# Computed Variants of a Two-Helix Minibinder Against Glutathione S-Transferase

The target was glutathione S-transferase from Ericales; the sequence shown may be one domain of it.

Target sequence: MAEQVKLFGVWASPFTRRIEIALKLKGVEYEFVEEDLVNKSDLLVKYNPVHKKVPVLLHNGNPICESVVIMEYIDETWKGAPILPRDPYERAMARFWAKFIDDKCVPAIWKACWSNDEEQENAIEEAFVLFSLGTRRGTITFQIMVTNIS

Starting binder, 78 residues: DKELKKLLKKLDKELKKEFKKMIKEFKKTMKDLLKGLKNAGLDDKEFIESIKIIKFFIFFEQVKQLFPDYGKEEKRAQ

Folding the sequences together gives this model.
């Protein structure tokens, strides 16, 4: 039976791009389904009812949500060049810095972009500190998970 | 080592300056864009939010490029 791999995502999103890179590195054929951030499809809501967000990887009818979780799933499921380090400590650190970028850096820059003039300078300072810290600790695996190499 | 530390501090100051410039230019560009959309009657709230999110993701990728990785070949993988 043919293997089904579908990726629900938004082309501009780094969270979607990291999954596409991972699938390509593993040589996995997949169908890309572009989602509308305004009018989310019934299929997206079905497959990610908790967060109703992309990316979602659908593998043989089984949905996997959250981009870092999907990256780990791809790394474990298909053969090819490892995405994450095998060493437990290095693997933990790669996950830590990916989460730091996603949970701290992205929201900080968002806040700096949309804050009012009074709060702008502090928001920019905070974003610079967080973003500088996150990017200076990169590895190849960390870079793939949070990077623009797509 | 003392001269290396001084160079890194100077580079950090220049990176911070460019980072601030990028964010301020993005805010101005978006302010003008959103005002233009409102004046054209294209100001549905969900449409505006979608524009903000898409433009932000594109901008976020540009900000990442300000901080290049040392010695990484995979910068060219795109």
């Amino acid at each position: 039976m043919a293997e089904q791999v579908k990726l629900f995502g938004v082309w501009a999103s780094p969270f979607t791009r990291r999954i596409e890179i991972a699938l390509k590195l593993k040589g996995v054929e997949y169908e890309f389904v572009e989602e509308d951030l305004v009018n989310k499809s019934d299929l997206l809501v079905k497959y990610n009812p908790v967060h109703k967000k992309v990316p979602v990887l659908l593998h043989n009818g089984n949905p996997i949500c959250e981009s870092v979780v999907i990256m780990e799933y791809i790394d474990e499921t298909w053969k090819g060049a490892p995405i994450l380090p095998r060493d437990p400590y290095e693997r933990a650190m790669a996950r830590f810095w990916a989460k730091f970028i996603d949970d701290k850096c992205v929201p900080a820059i968002w806040k700096a972009c949309w804050s009012n003039d009074e709060e702008q300078e502090n928001a920019i300072e905070e974003a610079f500190v967080l973003f500088s810290l996150g990017t200076r600790r990169g590895t190849i695996t960390f870079q793939i998970m949070v990077t623009n190499i797509s | 080592d003392k001269e290396l530390k001084k160079l890194l501090k100077k580079l950090d100051k220049e990176l911070k300056k460019e980072f601030k410039k990028m964010i301020k230019e993005f805010k101005k560009t978006m302010k003008d864009l959103l005002k233009g959309l409102k004046n054209a009657g294209l100001d549905d709230k969900e449409f505006i939010e979608s524009i903000k999110i898409i433009k932000f993701f594109i901008f976020f990728e540009q900000v990442k490029q300000l901080f290049p990785d040392y010695g990484k070949e995979e910068k060219r993988a795109q």

All structures and all changes in binding reported here were computed, not measured.

## 1. Lys20Ile/Glu46Leu/Lys75Thr

In the starting design, the first parent, Lys20 on helix 1 formed salt bridges with target Glu121 and Glu125 and lay against target Ile124. Glu46, on helix 2, rested on target Val38, while Lys75, further along that helix, had no lasting contact with the target. The variant replaced all three.

It was predicted to be very harmful, and the parent was kept. The model did not place the altered complex reliably, so its contacts cannot be read. Loss of the positive charge facing two target glutamates may have contributed, but the three edits were not separated.

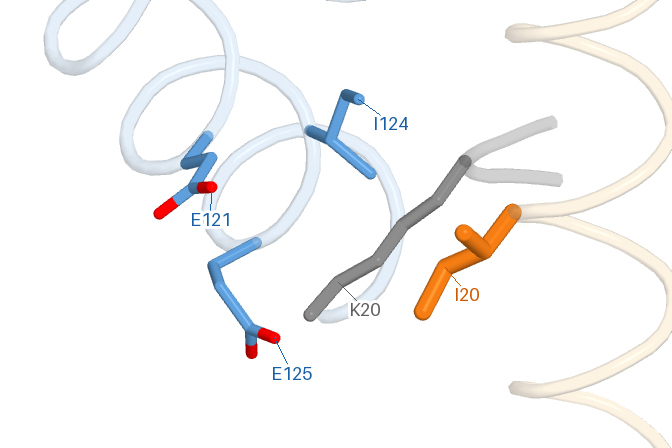
Close-up of Lys20Ile, with the old side chain gray, the new one orange, and target residues Glu121, Ile124 and Glu125 blue. Throughout, dashed lines are the polar contacts of just the one model drawn; only those that persist from model to model count as bonds in the text.

## 2. Lys64Ser

Lys64 on helix 2 lay against target Phe131 and Asn148, and its side chain hydrogen-bonded to the backbone of target Val146 and Thr147. The edit substituted a small polar residue.

Predicted affinity rose, and Lys64Ser was carried into the new parent. Ser64 made only slight contact with target Phe131, so the contacts alone do not explain the gain. One possible reason is that a lysine's charge was poorly suited to a site beside a nonpolar aromatic ring.

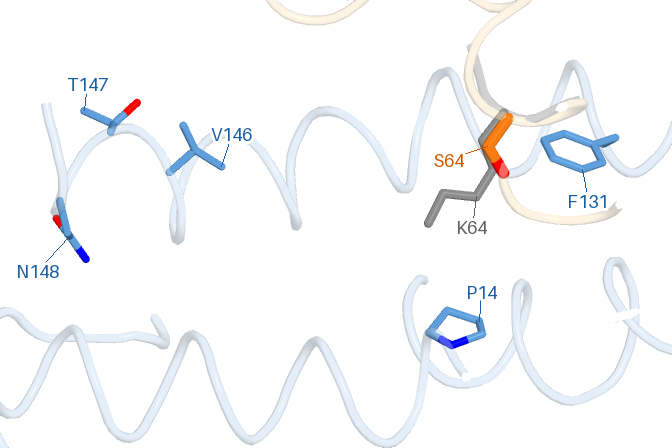
Close-up of Lys64Ser with target residues Pro14, Phe131, Val146, Thr147 and Asn148.

## 3. Lys20Phe/Phe56Arg

Lys20 again bridged target Glu121 and Glu125 and touched target Ile124. Phe56 on helix 2 sat among target Val106, Ile109, Trp110 and Cys113. This variant put an aromatic residue at the first position and a charged one at the second.

Predicted affinity fell sharply, and the parent stood. Phe20 still touched target Glu121 and Ile124, but without the salt bridges. Arg56 kept contact with target Trp110 and added Trp114, losing Val106, Ile109 and Cys113. A charged side chain in a largely nonpolar pocket is a likely cause, though the share due to Lys20Phe is unknown.

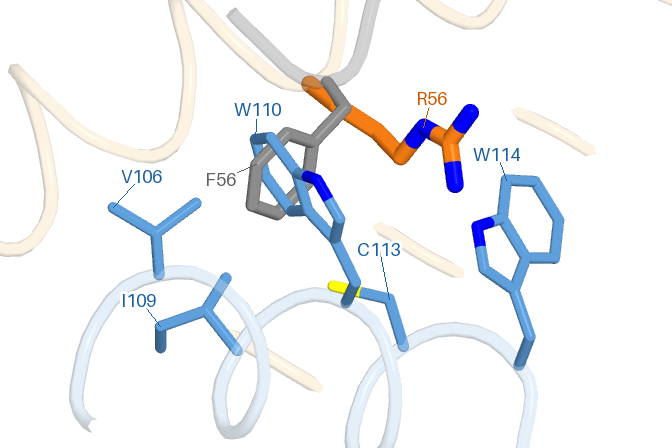
Close-up of Phe56Arg with target residues Val106, Ile109, Trp110, Cys113 and Trp114.

## 4. Lys16Arg/Ser64Met/Pro68Leu

Lys16 on helix 1 paired with target Glu125 and lay against target Phe128. Ser64 only grazed target Phe131, and Pro68, one helical turn further along helix 2, had no stable target contact. All three were exchanged together.

The variant was predicted to be helpful, and its three edits joined the parent. Arg16 preserved both of lysine's contacts. Met64 reached target Phe131, Phe142 and Val146, and Leu68 met target Thr135 and Gln143. Elsewhere, binder Glu74 gained a salt bridge with target Arg136. Added nonpolar contact along helix 2 probably helped, but no single edit can be credited.

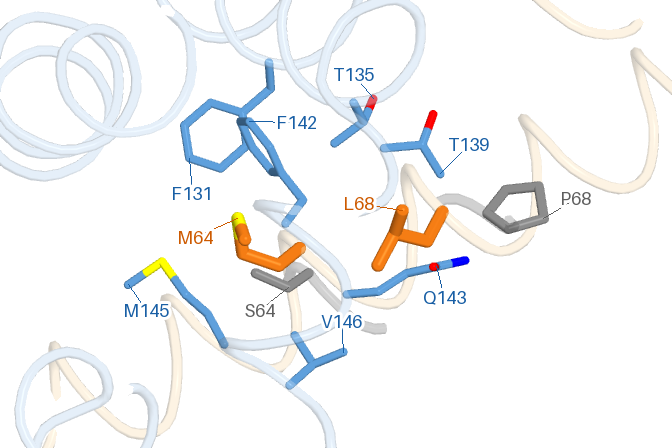
Close-up of Ser64Met and Pro68Leu with target residues Phe131, Thr135, Thr139, Phe142, Gln143, Met145 and Val146.

## 5. Lys27Glu/Glu61Arg/Leu68Ala

Lys27 on helix 1 touched target Cys113 and Gln120, and its side chain hydrogen-bonded to the backbone of target Cys113 and Ser115. Glu61 on helix 2 formed a salt bridge with target Arg17, and Leu68 lay against target Thr135 and Gln143. The variant reversed two charges and trimmed the leucine.

The combination was predicted to be harmless, giving no reason to replace the parent. Glu27 came near the like charge of target Asp117 but hydrogen-bonded to target Gln120. Arg61 sat close to target Arg17, also of like charge, and Ala68 lost its steady contacts. The contacts would suggest a cost, and they do not explain its absence.

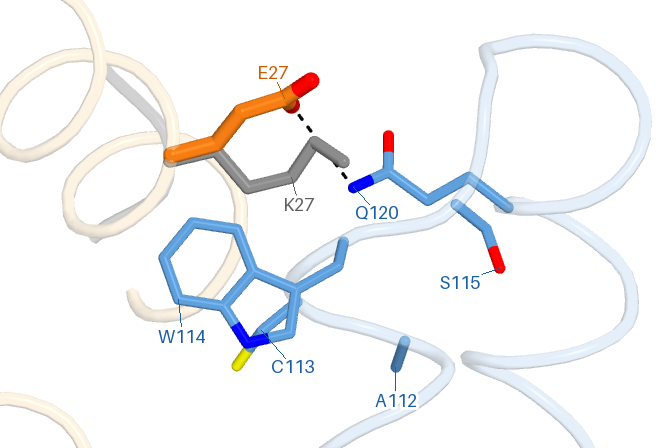
Close-up of Lys27Glu with target residues Ala112, Cys113, Trp114, Ser115 and Gln120.

## 6. Lys20Arg

In this parent, Lys20 rested on target Ile124 without a salt bridge. The edit kept the positive charge on a larger side chain.

Predicted affinity was essentially unchanged, and Lys20 was retained. Arg20 held on to target Ile124 and added a salt bridge with target Glu121. Because the charge was conserved, the exchange was probably a mild one; the extra salt bridge brought no predicted benefit.

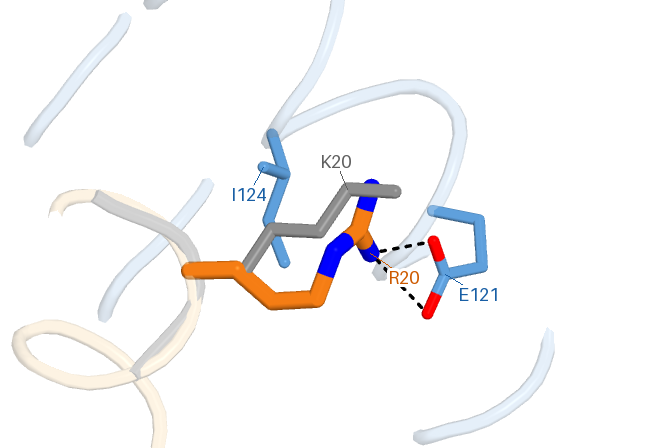
Close-up of Lys20Arg with target residues Glu121 and Ile124.

## 7. Glu61Lys/Val63Glu

Glu61 paired with target Arg17, while Val63, nearby on helix 2, lay against target Phe131. The variant reversed the charge at the first site and introduced one at the second.

It was predicted to be harmful, so neither edit was kept. Lys61 made only light contact with target Trp11, Ala12, Val146 and Asn148, and Glu63 had no lasting contact. Binder Phe19, Ile23 and Phe59 also lost contact with target Ile109. Replacing nonpolar Val63 with a charged residue beside target Phe131 is a plausible cause, but the pair was not separated.

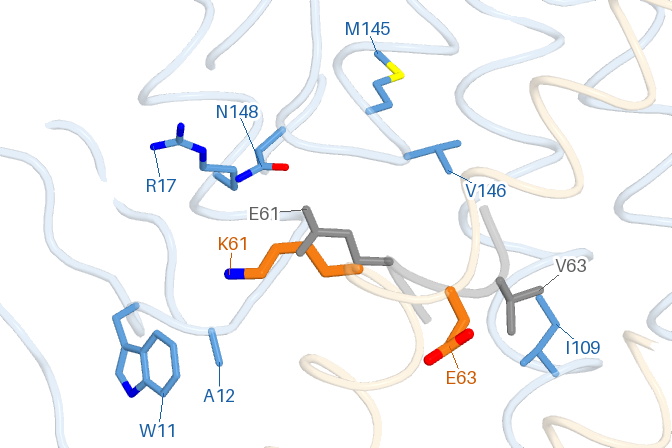
Close-up of Glu61Lys and Val63Glu with target residues Trp11, Ala12, Arg17, Ile109, Met145, Val146 and Asn148.

## 8. Lys24Ile

Lys24 on helix 1 touched target Gln120 and Glu121 only lightly. The edit exchanged its charged side chain for a nonpolar one.

The change was predicted to be harmless, and the parent kept Lys24. Ile24 made slight contact with target Gln120 alone, while binder Lys27 gained a hydrogen bond to target Ser115. The lysine had held little in this parent, so its removal probably cost little.

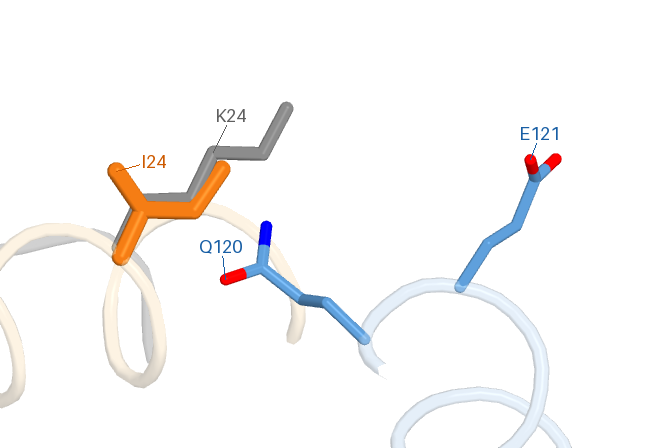
Close-up of Lys24Ile with target residues Gln120 and Glu121.

## 9. Phe19Ala/Phe26Trp/Leu68Ala

Phe19 on helix 1 contacted target Ile109, Ile124, Ala127 and Phe128. Phe26, two turns along, touched target Cys113 and Trp114, and Leu68 met target Thr135 and Gln143. The variant shortened the first and last of these and enlarged the middle one.

Predicted affinity fell, and the parent was unchanged. Ala19 lost all of its steady contacts, Trp26 retained both of phenylalanine's, and Ala68 only brushed target Thr135 and Val146. The loss of Phe19's broad nonpolar contact is the likeliest explanation, although the edits were tested together.

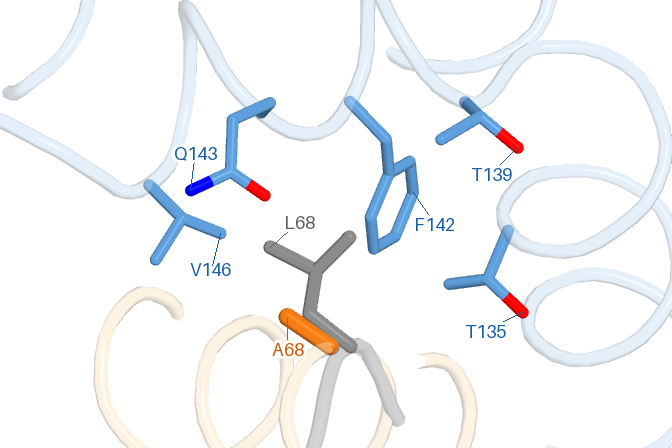
Close-up of Leu68Ala with target residues Thr135, Thr139, Phe142, Gln143 and Val146.

## 10. Phe26Tyr/Ile53Met

Phe26 lay against target Cys113 and Trp114, and Ile53 on helix 2 against target Leu37 and Trp110. One edit added a hydroxyl group to the ring; the other swapped one nonpolar side chain for another.

There was no meaningful change in predicted affinity, and neither edit was adopted. Tyr26 kept target Cys113 but lost Trp114, whereas Met53 kept both of isoleucine's contacts. The preserved nonpolar character at position 53 fits the neutral result.

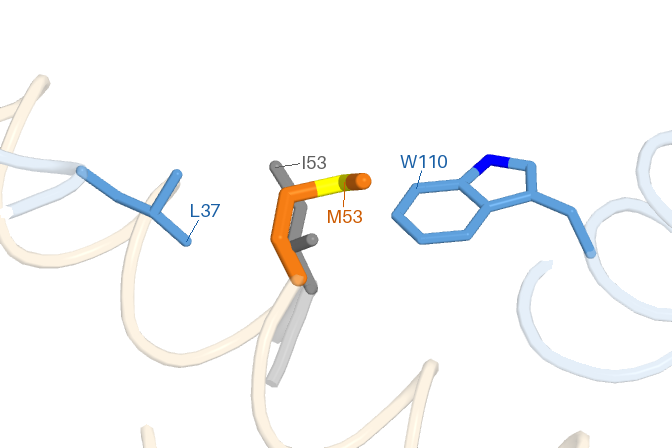
Close-up of Ile53Met with target residues Leu37 and Trp110.

## 11. Phe60Leu/Gly71His

Phe60 on helix 2 contacted target Pro14, Val106, Ile109 and Phe131. Gly71, closer to the end of that helix, had no steady contact with the target. The variant made the first side chain smaller and gave the second an imidazole ring.

It was predicted to be helpful, and both edits entered the parent. Leu60 kept target Pro14, Val106 and Phe131 but gave up Ile109, and His71 still had no steady contact. Small gains and losses elsewhere were mixed. The contacts do not account for the improvement, nor do they show which edit produced it.

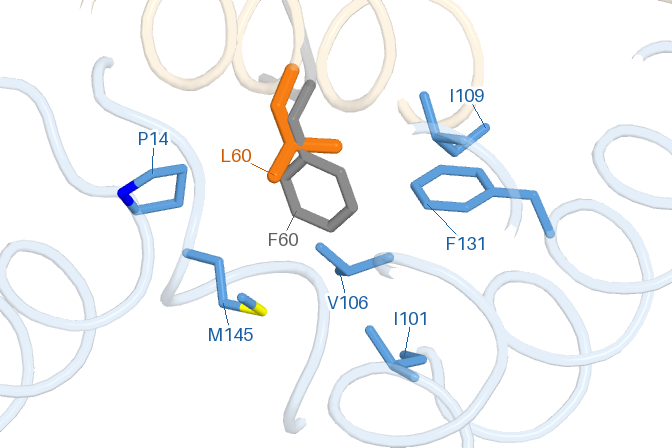
Close-up of Phe60Leu with target residues Pro14, Ile101, Val106, Ile109, Phe131 and Met145.

## 12. Glu61Gln

Glu61 formed a salt bridge with target Arg17 and a hydrogen bond to target Thr147. The edit removed its charge while nearly preserving its size.

Predicted affinity stayed about level, and Glu61 remained in the parent. Gln61 made only light contact with target Ala12, Arg17 and Val146. The salt bridge therefore seems to have contributed little to predicted binding.

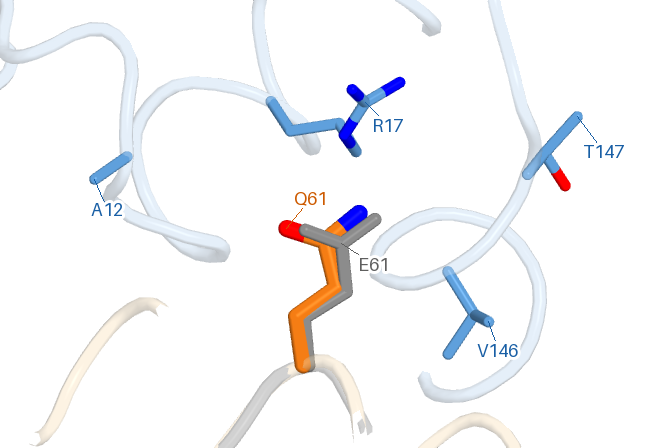
Close-up of Glu61Gln with target residues Ala12, Arg17, Val146 and Thr147.

## 13. Lys20Arg/Glu61Gln

Here Lys20 lay against target Ile124, and Glu61 had its salt bridge with target Arg17 and hydrogen bond to target Thr147. The variant joined a charge-preserving edit to a charge-removing one.

The pair was predicted to be harmless, with no gain to justify replacing the parent. Arg20 kept target Ile124 and bridged target Glu121. Gln61 hydrogen-bonded through its side chain to the backbone of target Ala12, bonded to target Arg17, and touched target Pro14. New polar contacts probably offset those that were lost.

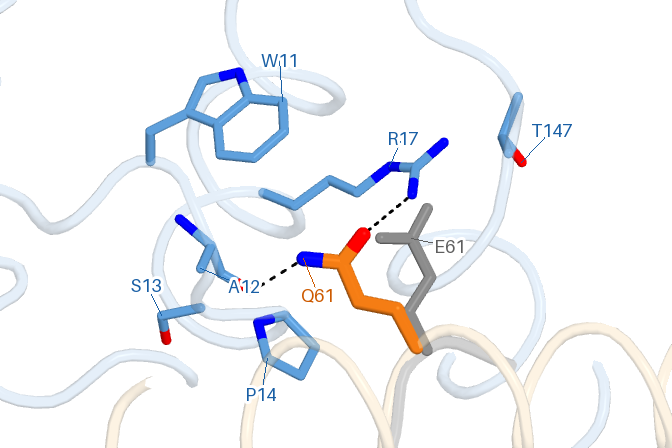
Close-up of Glu61Gln with target residues Trp11, Ala12, Ser13, Pro14, Arg17 and Thr147.

## 14. Leu15Tyr/Phe57Gln/Leu68Ala

Leu15 on helix 1 lay against target Phe128. Phe57 on helix 2 contacted target Ala12, Ser13, Pro14 and Phe15, and Leu68 met target Phe142, Gln143 and Val146. All three were replaced.

Predicted affinity fell, and the parent was retained. Tyr15 still touched target Phe128, and Ala68 kept target Phe142 and Val146, but Gln57 kept only target Ser13. Binder Asp12 also lost its salt bridge with target Arg136. Exchanging an aromatic side chain for a polar one at position 57 probably contributed, though the effect was not isolated.

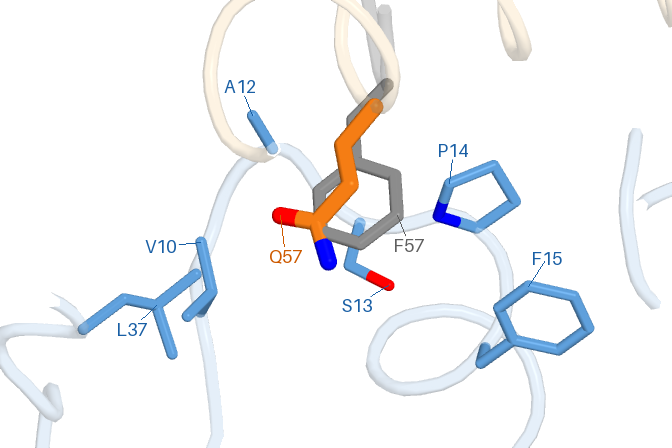
Close-up of Phe57Gln with target residues Val10, Ala12, Ser13, Pro14, Phe15 and Leu37.

## 15. Lys27Ile/Phe57Thr/Phe67Leu

Lys27 touched target Cys113 and Gln120 and hydrogen-bonded to target Ser115, including its backbone. Phe57 lay against target Ala12, Ser13, Pro14 and Phe15. Phe67, also on helix 2, met target Phe128, Phe131, Ser132 and Phe142. Each gave way to a residue without charge or aromatic ring.

The variant was predicted to be severely harmful and was set aside. Ile27 kept target Cys113 and Gln120 but not the hydrogen bonds; Thr57 kept only target Ser13; Leu67 kept target Phe131 and gained Thr135. The loss of two aromatic side chains is a reasonable explanation, but the three contributions remain unresolved.

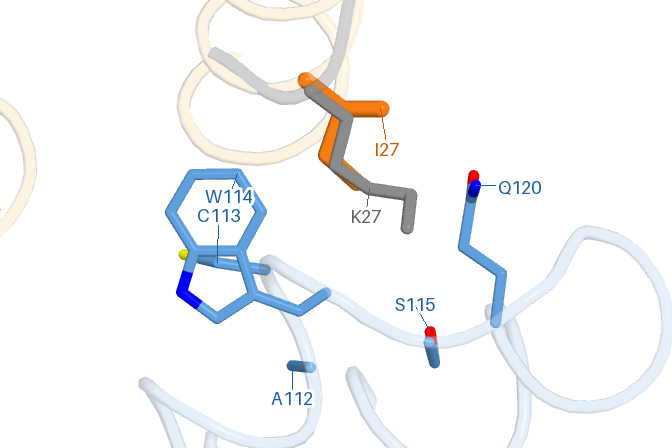
Close-up of Lys27Ile with target residues Ala112, Cys113, Trp114, Ser115 and Gln120.

## 16. Lys75Ser

Lys75, near the end of helix 2, had no lasting contact with the target. The edit replaced it with a shorter, uncharged residue.

Predicted affinity barely moved, and Lys75 stayed. Ser75 likewise made no steady contact, which fits a position outside the working interface.

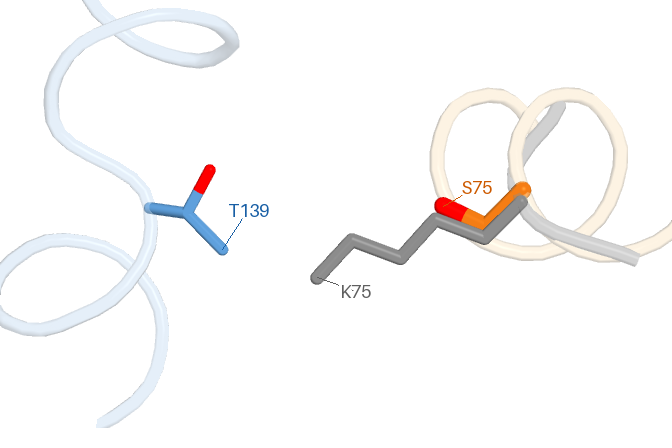
Close-up of Lys75Ser with target residue Thr139.

## 17. Lys27Thr

Lys27 lay against target Cys113 and Gln120 and hydrogen-bonded to the side chain and backbone of target Ser115. The edit introduced a shorter, uncharged polar residue.

It was predicted to be harmless, and the parent was not altered. Thr27 hydrogen-bonded through its side chain to the backbone of target Cys113 and also bonded to target Gln120. Binder Lys31 gained a salt bridge with target Asp117. Retained polar bonding probably compensated for the lysine's loss.

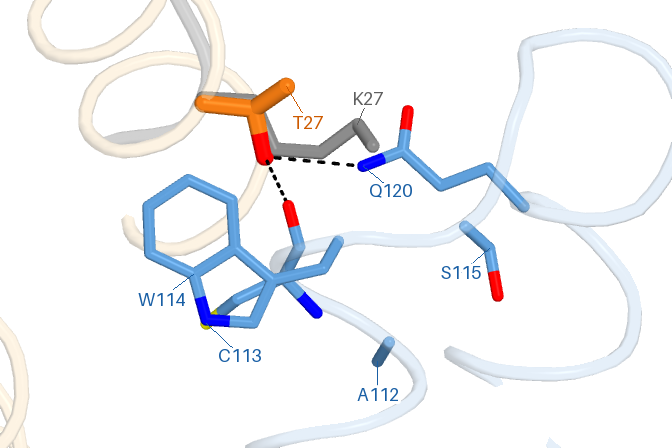
Close-up of Lys27Thr with target residues Ala112, Cys113, Trp114, Ser115 and Gln120.

## 18. Lys20Arg/Lys27Thr/Glu61Gln

The parent's Lys20 rested on target Ile124, Lys27 on target Cys113 and Gln120 with hydrogen bonds to Ser115, and Glu61 bonded to target Arg17 and Thr147. This variant altered all three polar positions at once.

The outcome was predicted to be neutral, and the parent remained in place. Arg20 bridged target Glu121, Thr27 bonded to target Gln120 and the backbone of Cys113, and Gln61 bonded to the backbone of target Ala12 and touched Pro14. Binder Asp12 lost its salt bridge with target Arg136. Substitute polar contacts probably balanced the losses.

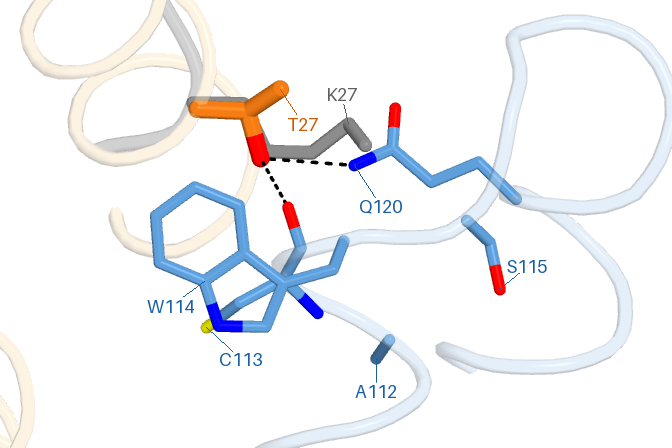
Close-up of Lys27Thr with target residues Ala112, Cys113, Trp114, Ser115 and Gln120.

## 19. Ile53Glu/Glu61Gln

Ile53 lay against target Leu37 and Trp110, and Glu61 again engaged target Arg17 and Thr147. The variant added a charge at one position and removed one at the other.

It was predicted to be harmless, and neither edit was kept. Glu53 made only faint contact with target Leu37 and Trp110, as did Gln61 with target Pro14, Arg17, Met145 and Val146. The contacts do not explain why a charge at position 53 carried no predicted penalty.

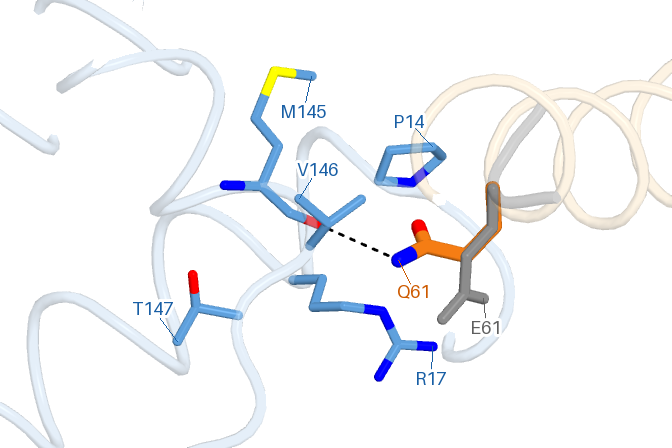
Close-up of Glu61Gln with target residues Pro14, Arg17, Met145, Val146 and Thr147.

## Final design

The overall best design was the parent established by Phe60Leu/Gly71His. Relative to the start, it carried Lys16Arg, Phe60Leu, Lys64Met, Pro68Leu and Gly71His, and its predicted affinity was far higher.

Final binder sequence: DKELKKLLKKLDKELRKEFKKMIKEFKKTMKDLLKGLKNAGLDDKEFIESIKIIKFFIFLEQVMQLFLDYHKEEKRAQ

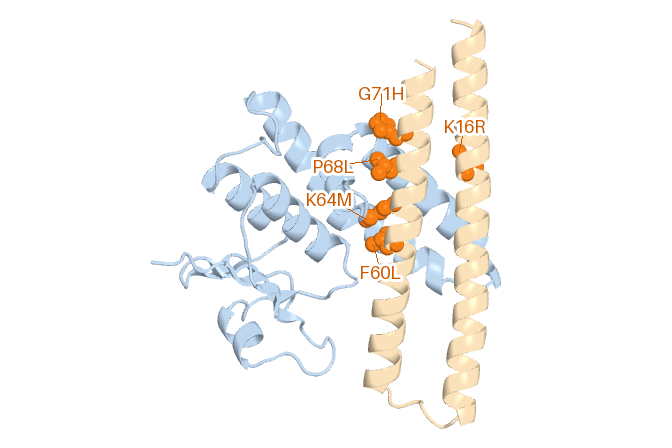
The whole final complex, with the target pale blue, the binder pale orange, and the side chains that differ from the start shown as orange spheres.

## What this target wants from a binder

The predictions favor a nonpolar, largely aromatic core on the binder. Phe19 covers target Ile109, Ile124, Ala127 and Phe128; Phe56 fills the area around target Val106, Ile109, Trp110 and Cys113; Phe57 covers target Ala12 to Phe15; and Phe67 meets target Phe128, Phe131 and Phe142. Every variant that replaced one of these fell in predicted affinity, but always alongside other edits, so their individual weights are uncertain.

Position 64 favors an uncharged residue. Serine alone improved on lysine, and methionine improved the design further as part of a set. Leucine at position 60 is also favored, though its effect was not separated from that of His71. Leu68 is less clearly needed, since alanine there was harmless in one combination.

The polar rim appears more forgiving. Lys20 accepted arginine, Lys27 accepted threonine, and Glu61 accepted glutamine, each without a predicted cost when tested alone. Arg16 suits target Glu125, as lysine did before it. Lys24 and Lys75 could also be replaced singly, and Ile53 tolerated methionine or glutamate in paired edits.

The main things to avoid are a charge at position 56 or 63, and the loss of the aromatic side chain at position 19 or 57. Removing the positive charge at position 20 also deserves caution, because both variants that did so were very harmful, though never in isolation. Extra salt bridges at the rim are a weaker aim: those gained by Arg20 brought no predicted improvement.